Student: A phenylalanine in one of the target's loops sits surrounded by binder side chains. The target is a DapH/DapD/GlmU-related protein from Comamonas, possibly just one domain of it: MVITEKIKESVHIIGYGTLFDEIVADKAAYSISSELISHSIESIASLAENSSASIFSKIPQKSLVFVALDEHALNYIRLEQLYMPAKLAGHKLISLIHSNAYVSPSAKIGENVHIGSHSIISSKCTLGANVLISSQVRLENSVQIGMHCFIGAGSSVSSQTKIGRHCVIGSNVHIGKDLEIGNHCIIDQPGTIWNKPLQDGAFLEPGFQTPALIAGIGYSFRTF

The binder is a nanobody, numbered sequentially along its chain, and starts as: EVQLVESGGGLVQPGGSLRLSCAASDYISRIIIMGWYRQAPGKGREFVAAINLFGATNYADSVKGRFTISRDNSKNTVYLQMNSLRAEDTAVYYCAAKNELYYRKLYWGQGTQVTVSS

A model of the two together, with the target as the first chain:
């Protein structure tokens, strides 16, 4: 029988999207046995237009907070409008590890980190603050992930690879060993096997590569 | 919402040049990638070039060395310099953009016609 450490203080979850909904619906999977107080964002657009001050006014000082905003893999809104304001307000940003994930005792995990179901974080890995790891992700030994990254479901990063801050690794992406991937990189082409270093800002993006994936819906000229 | 306005299309002789512009209006969020697609009569829409907010670029093989994409982030405007134009470059050119709020959604302009004929 495995004894799982449970969070016993009230936890404030702030966010929008699939990850937010999952945590709110199934807090036990993240070892939250206490009251969960959710702060749903009505519109990502409204958050980008103005400050998050009204959200944080509802949260007692020095609360436990997790920022759950994963619908937008580029993480600047999560950083600027939610994570940083929570830090500046003096809250403790916790990390949420799914009960079905494995994290090596020698791994170092920053604050506001999510590790999804069936993910494996191997020995001596380091994850910066505000990193979202989706389900079935495998980080091999001594992998370093910079702050504010997103790693999509089913992806893997091989031993000793370093990934800079603000990177997006999409779903089913496999990155080789001993690589240096720069800051602000996007590797978001499903099924990619990537074995080269990348400079800052480099991108592989389905909408902007040849051949283009022709999705009829994606070429609509209508405003949503 | 993102609105894209293209300009700069026209009629040009083979070997000539055109410069396309596309201005994006999105006051809510950053436009992370901007680029160009084209659609020739009777064909599907194809990727031409893209540039992200850090200046990294991607080009279709058919235009490498002839087309140059650039971006002015202060104006949310992307430019496509098209040199050494060929008849097969004749198409409607569409501006496309992706903002940070709607990660997998492309926004499209109305298109601008480029015609290369003698």
């Amino acid at each position: 029988m495995v004894i799982t450490e449970k969070i016993k203080e009230s936890v404030h979850i702030i966010g929008y999207g699939t990850l937010f909904d999952e945590i709110v619906a199934d807090k036990a999977a993240y070892s939250i046995s206490s009251e969960l107080i959710s702060h749903s964002i009505e519109s990502i657009a409204s958050l980008a237009e103005n400050s998050s001050a009204s959200i944080f006014s509802k949260i007692p000082q020095k609360s436990l907070v997790f920022v759950a905003l994963d619908e937008h893999a580029l993480n600047y809104i999560r950083l600027e409008q939610l994570y940083m304001p929570a830090k500046l307000a003096g809250h403790k940003l916790i990390s949420l590890i799914h009960s079905n994930a494995y994290v090596s005792p020698s791994a170092k995990i920053g604050e506001n980190v999510h590790i999804g179901s069936h993910s494996i974080i191997s020995s001596k890995c380091t994850l910066g603050a505000n990193v979202l790891i989706s389900s079935q992700v495998r980080l091999e030994n001594s992998v370093q992930i910079g702050m504010h990254c997103f790693i999509g479901a089913g992806s893997s990063v091989s031993s000793q690879t370093k990934i800079g801050r603000h990177c997006v690794i999409g779903s089913n992406v496999h990155i080789g060993k001993d690589l240096e991937i720069g800051n602000h990189c996007i590797i978001d082409q499903p099924g990619t096997i990537w074995n080269k270093p990348l400079q800052d800002g480099a991108f592989l993006e389905p909408g902007f590569q040849t051949p283009a994936l022709i999705a009829g819906i994606g070429y609509s000229f209508r405003t949503f | 919402e993102v609105q894209l306005v293209e300009s700069g299309g026209g009629l040009v002789q083979p070997g000539g040049s055109l410069r396309l512009s596309c201005a994006a209006s999105d006051y809510i969020s950053r436009i992370i990638i901007m680029g160009w697609y084209r659609q020739a009569p009777g064909k599907g829409r194809e990727f031409v070039a893209a540039i992200n907010l850090f200046g990294a670029t991607n080009y279709a093989d058919s235009v490498k060395g002839r087309f140059t994409i650039s971006r002015d982030n202060s104006k949310n405007t992307v430019y496509l310099q098209m040199n050494s134009l060929r008849a097969e470059d004749t198409a409607v050119y569409y501006c496309a953009a992706k903002n940070e709020l709607y990660y997998r959604k492309l926004y499209w302009g109305q298109g601008t016609q480029v015609t290369v004929s003698s």

What holds that ring?

Tutor: That is the target's Phe208, and the binder's Ile33, Phe47, Ala50, Ala96, Lys98 and Leu106 pack around it. Every structure here is computed, and each effect on binding comes from a calculation, not an experiment.

Student: What happens with p.Arg30Asn + p.Tyr103His?

Tutor: In CDR1, Arg30 lies against the target's Tyr76 and forms a salt bridge with Glu80. In CDR3, Tyr103 rests on the target's His72 and Ala73 and hydrogen-bonds to Asp188. This candidate is far less likely to bind, by the model, and has no reliable placement. Shorter side chains may fall short of those partners, though either substitution could be responsible.

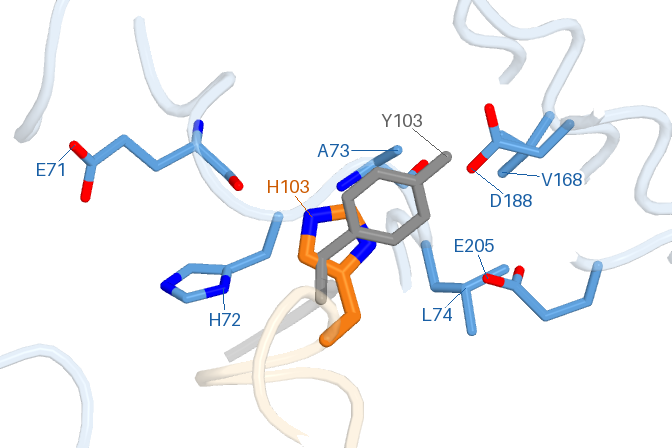
Position 103 in p.Tyr103His, overlaid on the earlier pose, with the old side chain gray, the new one orange and target residues, including His72 and Asp188, blue. Dashes in these pictures mark polar contacts in a single prediction; the text follows the consensus of the predictions, so the two can differ.

Student: Still from the start, what about p.Lys98Tyr + p.Arg104Asn?

Tutor: Both are in CDR3. Lys98 pairs with the target's Glu205 and leans on Phe208, while Arg104 only grazes Asp188. Predicted binding is much weaker, with no trustworthy pose. Removing positive charges beside acidic target residues is a plausible cause.

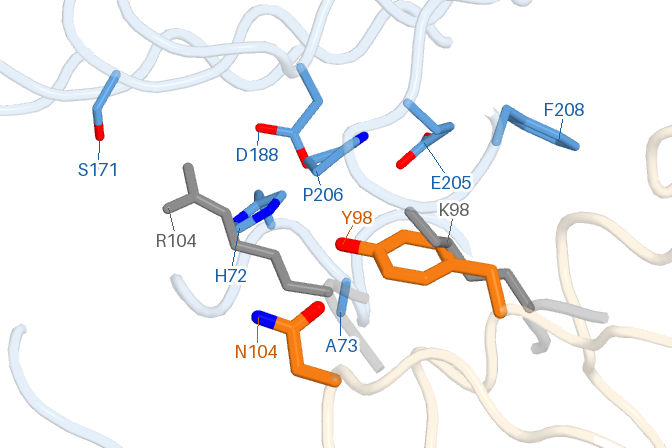
The substitutions p.Lys98Tyr + p.Arg104Asn near the target's Asp188, Glu205 and Phe208.

Student: And p.Tyr103Trp + p.Tyr107Phe?

Tutor: Tyr103 has its contacts with the target's His72, Ala73 and Asp188; Tyr107, also in CDR3, has no lasting partner. The candidate is predicted to bind more tightly and becomes the best design so far. Trp103 packs on His72 without the Asp188 hydrogen bond, Phe107 stays clear of the target, and the binder's Ala56 picks up Gly201. A broader ring may suit His72, but the pair shares the credit.

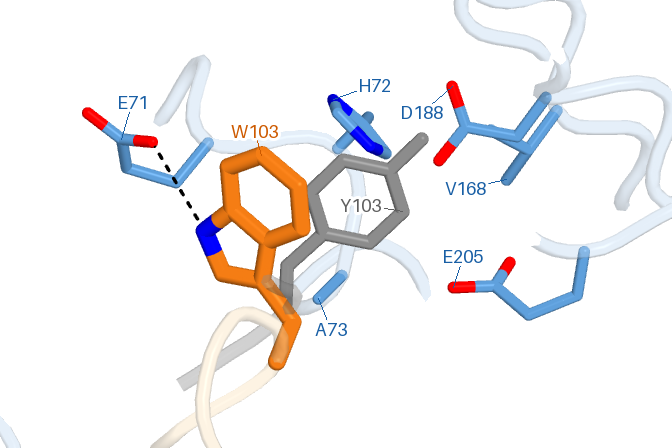
The substitution p.Tyr103Trp beside the target's His72, Ala73 and Asp188.

Student: Building on that, what does p.Asn52Ser + p.Lys105Phe do?

Tutor: Asn52, in CDR2, hydrogen-bonds to the backbone of the target's Gly201 and touches Phe203. Lys105, in CDR3, makes no consistent contact. By the model, binding becomes more likely, so both substitutions are kept. Ser52 preserves asparagine's contacts, and Phe105 finds no steady partner. Ala56 trades the target's Phe203 for Ala202, Ile28 packs on Ala45, and Trp103 reaches Glu205. The smaller serine might let CDR2 settle differently, though its share is unknown.

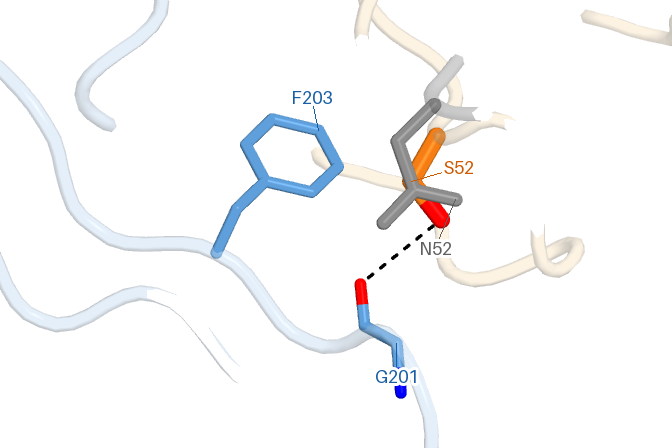
The substitution p.Asn52Ser with the target's Gly201 and Phe203.

Student: How does p.Ile28Thr + p.Ser52Thr fare?

Tutor: Ile28, in CDR1, sits against the target's helical Ala45 and Glu49, and Ser52 holds Gly201 and Phe203. The candidate is predicted to bind much more weakly and is dropped. Thr28 just brushes Ala48 and Glu49. Thr52 keeps serine's contacts, but the binder's Phe54 loses Gly201, while Ala56 gains Phe203 and Leu101 gains Ile77. Lost hydrophobic packing on the helix could explain it, as could crowding from threonine's methyl at 52.

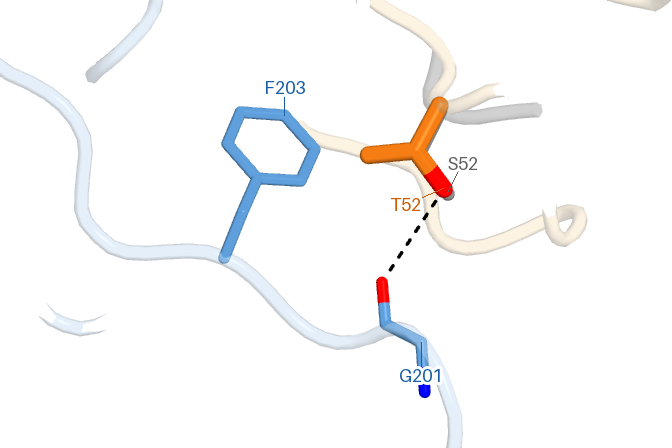
The substitution p.Ser52Thr next to the target's Gly201 and Phe203.

Student: What about p.Tyr102Lys + p.Arg104Tyr?

Tutor: These CDR3 residues touch the target only lightly, Tyr102 at Ala45 and Arg104 at His72 and Asp188. The model makes binding far less likely and gives no dependable pose. Such faint contacts hardly explain that. Loop shape or the charge near Asp188 may matter, but Arg104 is never changed alone.

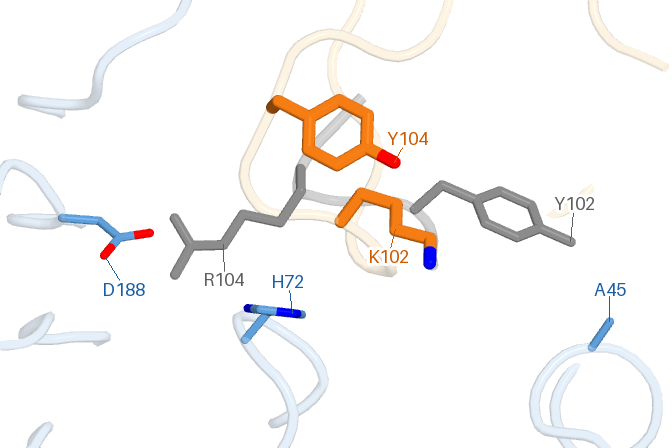
The substitutions p.Tyr102Lys + p.Arg104Tyr, overlaid on the earlier pose, near the target's Ala45, His72 and Asp188.

Student: What does p.Asn58Arg do?

Tutor: Asn58, in CDR2, packs on the target's Phe203 and hydrogen-bonds to its backbone. Predicted binding weakens, so asparagine stays. Arg58 still touches Phe203 but loses the hydrogen bond, which suggests that a short amide fits this backbone better than a long charged chain.

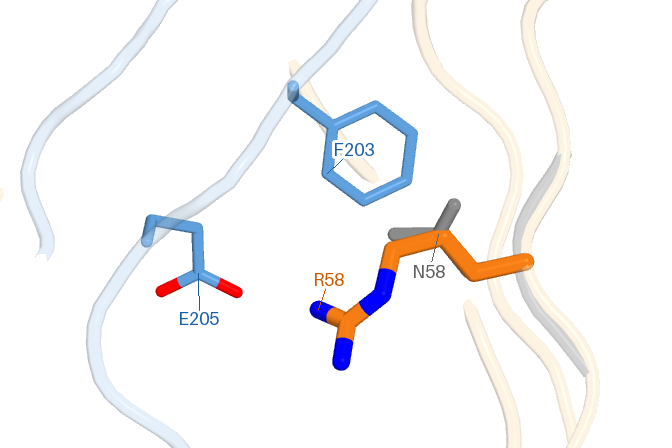
The substitution p.Asn58Arg by the target's Phe203 and Glu205, with the old binder overlaid on the new pose.

Student: And p.Lys98Leu?

Tutor: Lys98 lies along the target's Glu205 and Phe208, with a salt bridge to the glutamate. With leucine, the nanobody is far less likely to bind, by the model, and cannot be placed with confidence. Leucine offers hydrocarbon for the ring but nothing for the carboxylate. Together with the tyrosine candidate, this points to a need for lysine's charge or reach.

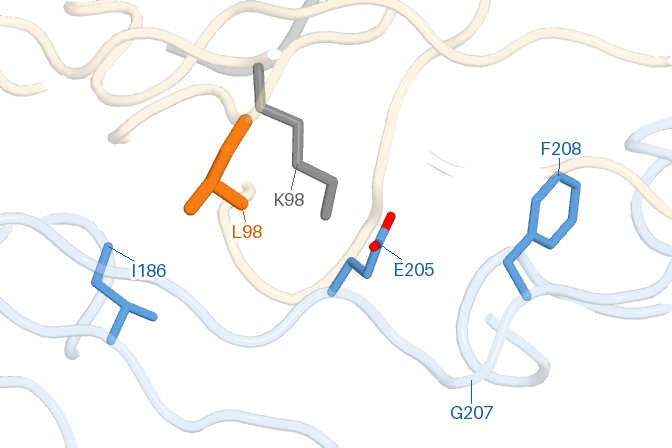
The substitution p.Lys98Leu beside the target's Glu205 and Phe208.

Student: What comes of p.Arg30Phe + p.Phe54Tyr?

Tutor: Arg30 holds the target's Tyr76 and Glu80, while Phe54, in CDR2, packs on Tyr76, His184 and Gly201. Much weaker binding is predicted, and the pair is discarded. The pose shifts: Phe30 scarcely meets Glu80, and Tyr54 hydrogen-bonds to Tyr76 and keeps His184. The binder's Phe105 gains Phe221, but Ile28 loses Ala45 and Phe47 loses Gln209. The missing salt bridge is a likely contributor, though the new hydroxyl could also displace the binder.

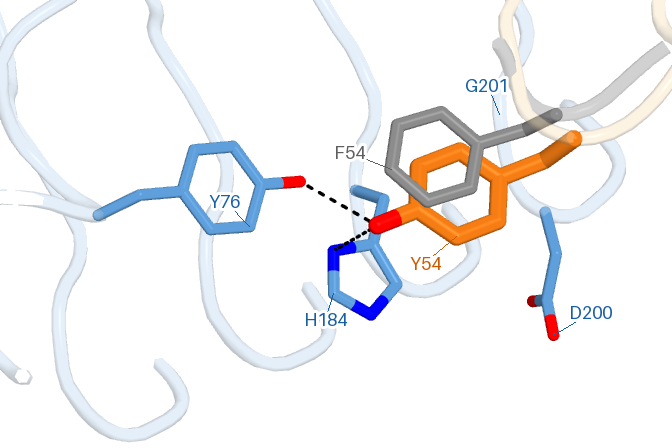
The substitution p.Phe54Tyr among the target's Tyr76, His184 and Gly201.

Student: How about p.Leu106Ile?

Tutor: Leu106, in CDR3, is part of the wall around the target's Phe208. Predicted binding is essentially unchanged, and leucine is retained. Ile106 packs on the same ring, and Ala56 regains Phe203. Either branching pattern seems to supply enough hydrophobic surface.

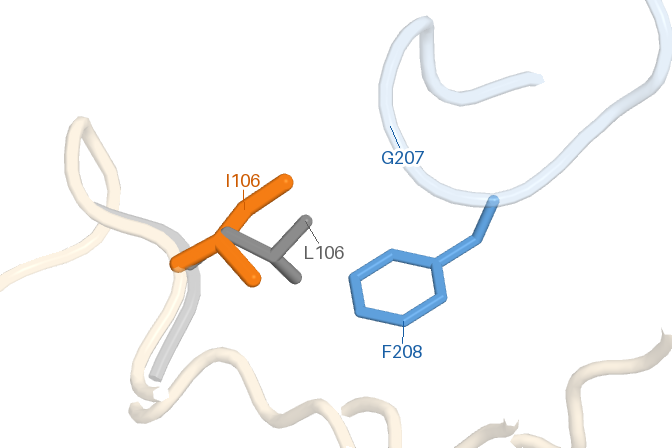
The substitution p.Leu106Ile with the target's Gly207 and Phe208.

Student: And p.Gly35Ser + p.Ala96Val?

Tutor: Gly35, in CDR1, is just within reach of the target's Phe208, and Ala96, in CDR3, packs against it. By the model this candidate is much less likely to bind, and no credible pose emerges. Both substitutions add bulk, so one or both probably take up space the ring needs.

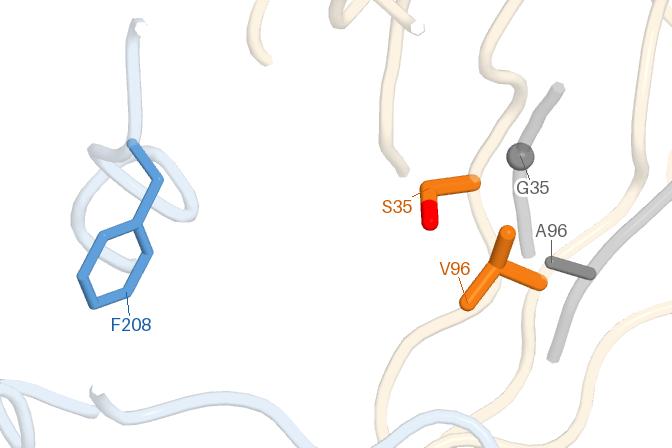
The substitutions p.Gly35Ser + p.Ala96Val around the target's Phe208.

Student: What happens with p.Leu53Glu?

Tutor: Leu53, in CDR2, has no regular contact with the target. The candidate is predicted to bind more tightly and is now the best design so far. Glu53 has no steady partner either, but the binder's framework Tyr37 gains Ala212, and its Glu100 hydrogen-bonds to the backbone of Asn75. The effect appears indirect, and the contacts do not reveal how it arises.

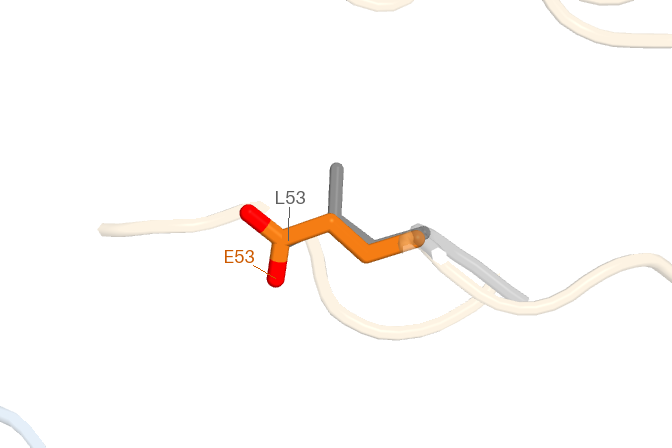
The substitution p.Leu53Glu, with no target residue near enough to draw.

Student: From there, what about p.Arg30Thr + p.Leu106Glu?

Tutor: Arg30 still engages the target's Tyr76 and Glu80, and Leu106 covers Phe208. The modelled likelihood of binding falls sharply, leaving no reliable pose, so neither is kept. Threonine cannot form the salt bridge, and glutamate would put a charge against an aromatic face. Either might be enough.

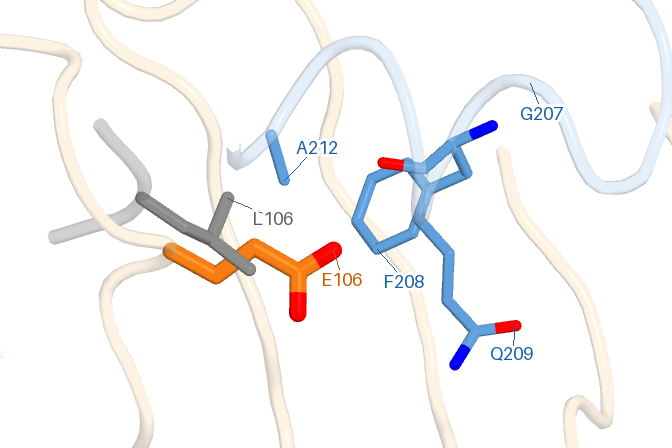
The substitution p.Leu106Glu near the target's Gly207, Phe208 and Ala212.

Student: What does p.Phe54Leu do?

Tutor: At this stage Phe54 rests on the target's His184. The nanobody is predicted to bind more weakly, so phenylalanine remains. Leu54 touches both His184 and Gly201, but the binder's Tyr37 loses Ala212. A flat ring may suit the histidine better, although a ring alone is no guarantee, given the Tyr54 candidate.

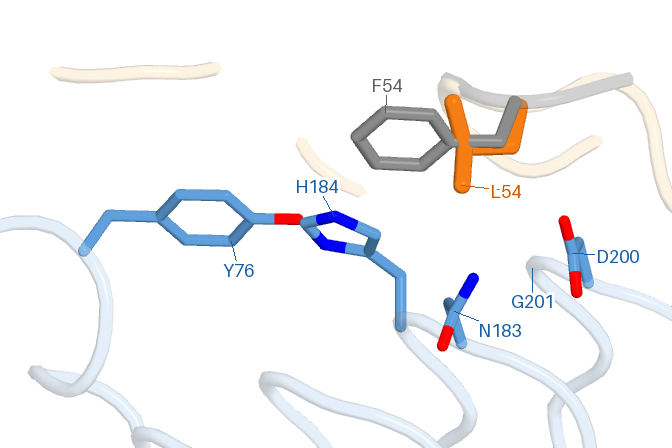
The substitution p.Phe54Leu beside the target's His184 and Gly201.

Student: And p.Phe107Tyr?

Tutor: This restores the starting residue where Phe107 has no stable target contact. Binding is less likely, by the model, and Phe107 stays. Tyr107 also lacks a partner, yet the binder's Glu100 loses its hydrogen bond to Asn75, perhaps through a change in CDR3 shape. So Phe107 may have contributed to the earlier gain alongside Trp103.

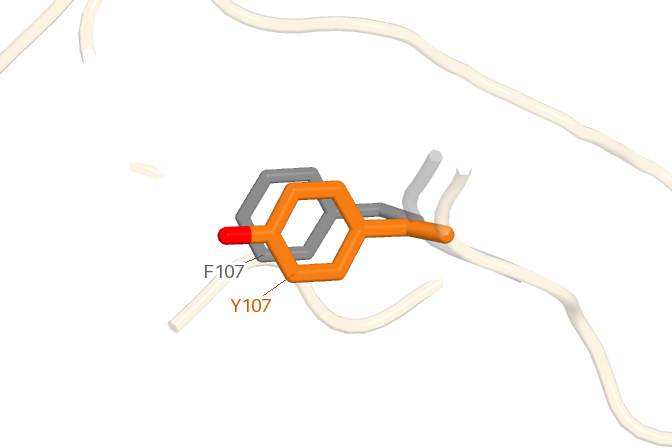
The substitution p.Phe107Tyr, with no target residue close enough to show.

Student: Which design comes out best overall?

Tutor: The one carrying p.Asn52Ser + p.Leu53Glu + p.Tyr103Trp + p.Lys105Phe + p.Tyr107Phe. It has a confidently modelled interface and is predicted to bind far more tightly than the start: EVQLVESGGGLVQPGGSLRLSCAASDYISRIIIMGWYRQAPGKGREFVAAISEFGATNYADSVKGRFTISRDNSKNTVYLQMNSLRAEDTAVYYCAAKNELYWRFLFWGQGTQVTVSS

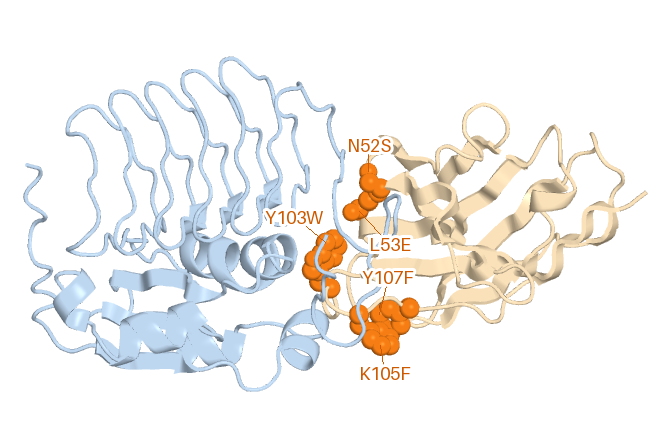
The final complex, with the target pale blue, the binder pale orange and side chains that differ from the start as orange spheres.

Student: So what does this target want from a binder?

Tutor: The predictions favor a hydrophobic pocket for its Phe208, lined by the binder's Ile33, Phe47 and Ala50, with leucine or isoleucine at 106 and room left by Gly35 and Ala96. They favor Lys98 beside the target's Glu205, although that salt bridge is not evident in the final model, and Arg30 opposite Glu80, although Arg30 is only ever changed with another residue.

Along the target's Gly201 and Phe203, they favor short hydrogen-bonding side chains, Ser52 and Asn58. The binder's Phe54 covers His184, Trp103 covers His72, Ala73 and Ile186, and Ile28 and Leu101 meet a target helix, while Glu100 bonds to the backbone from Asn75 to Ile77. Away from direct contact, Glu53 and Phe107 are preferred.

The predictions argue against leucine at 54 or 98 and arginine at 58. Less directly, from paired substitutions, they warn against removing Arg30 or Arg104, adding bulk at 35 and 96, and placing a charge against the target's Phe208.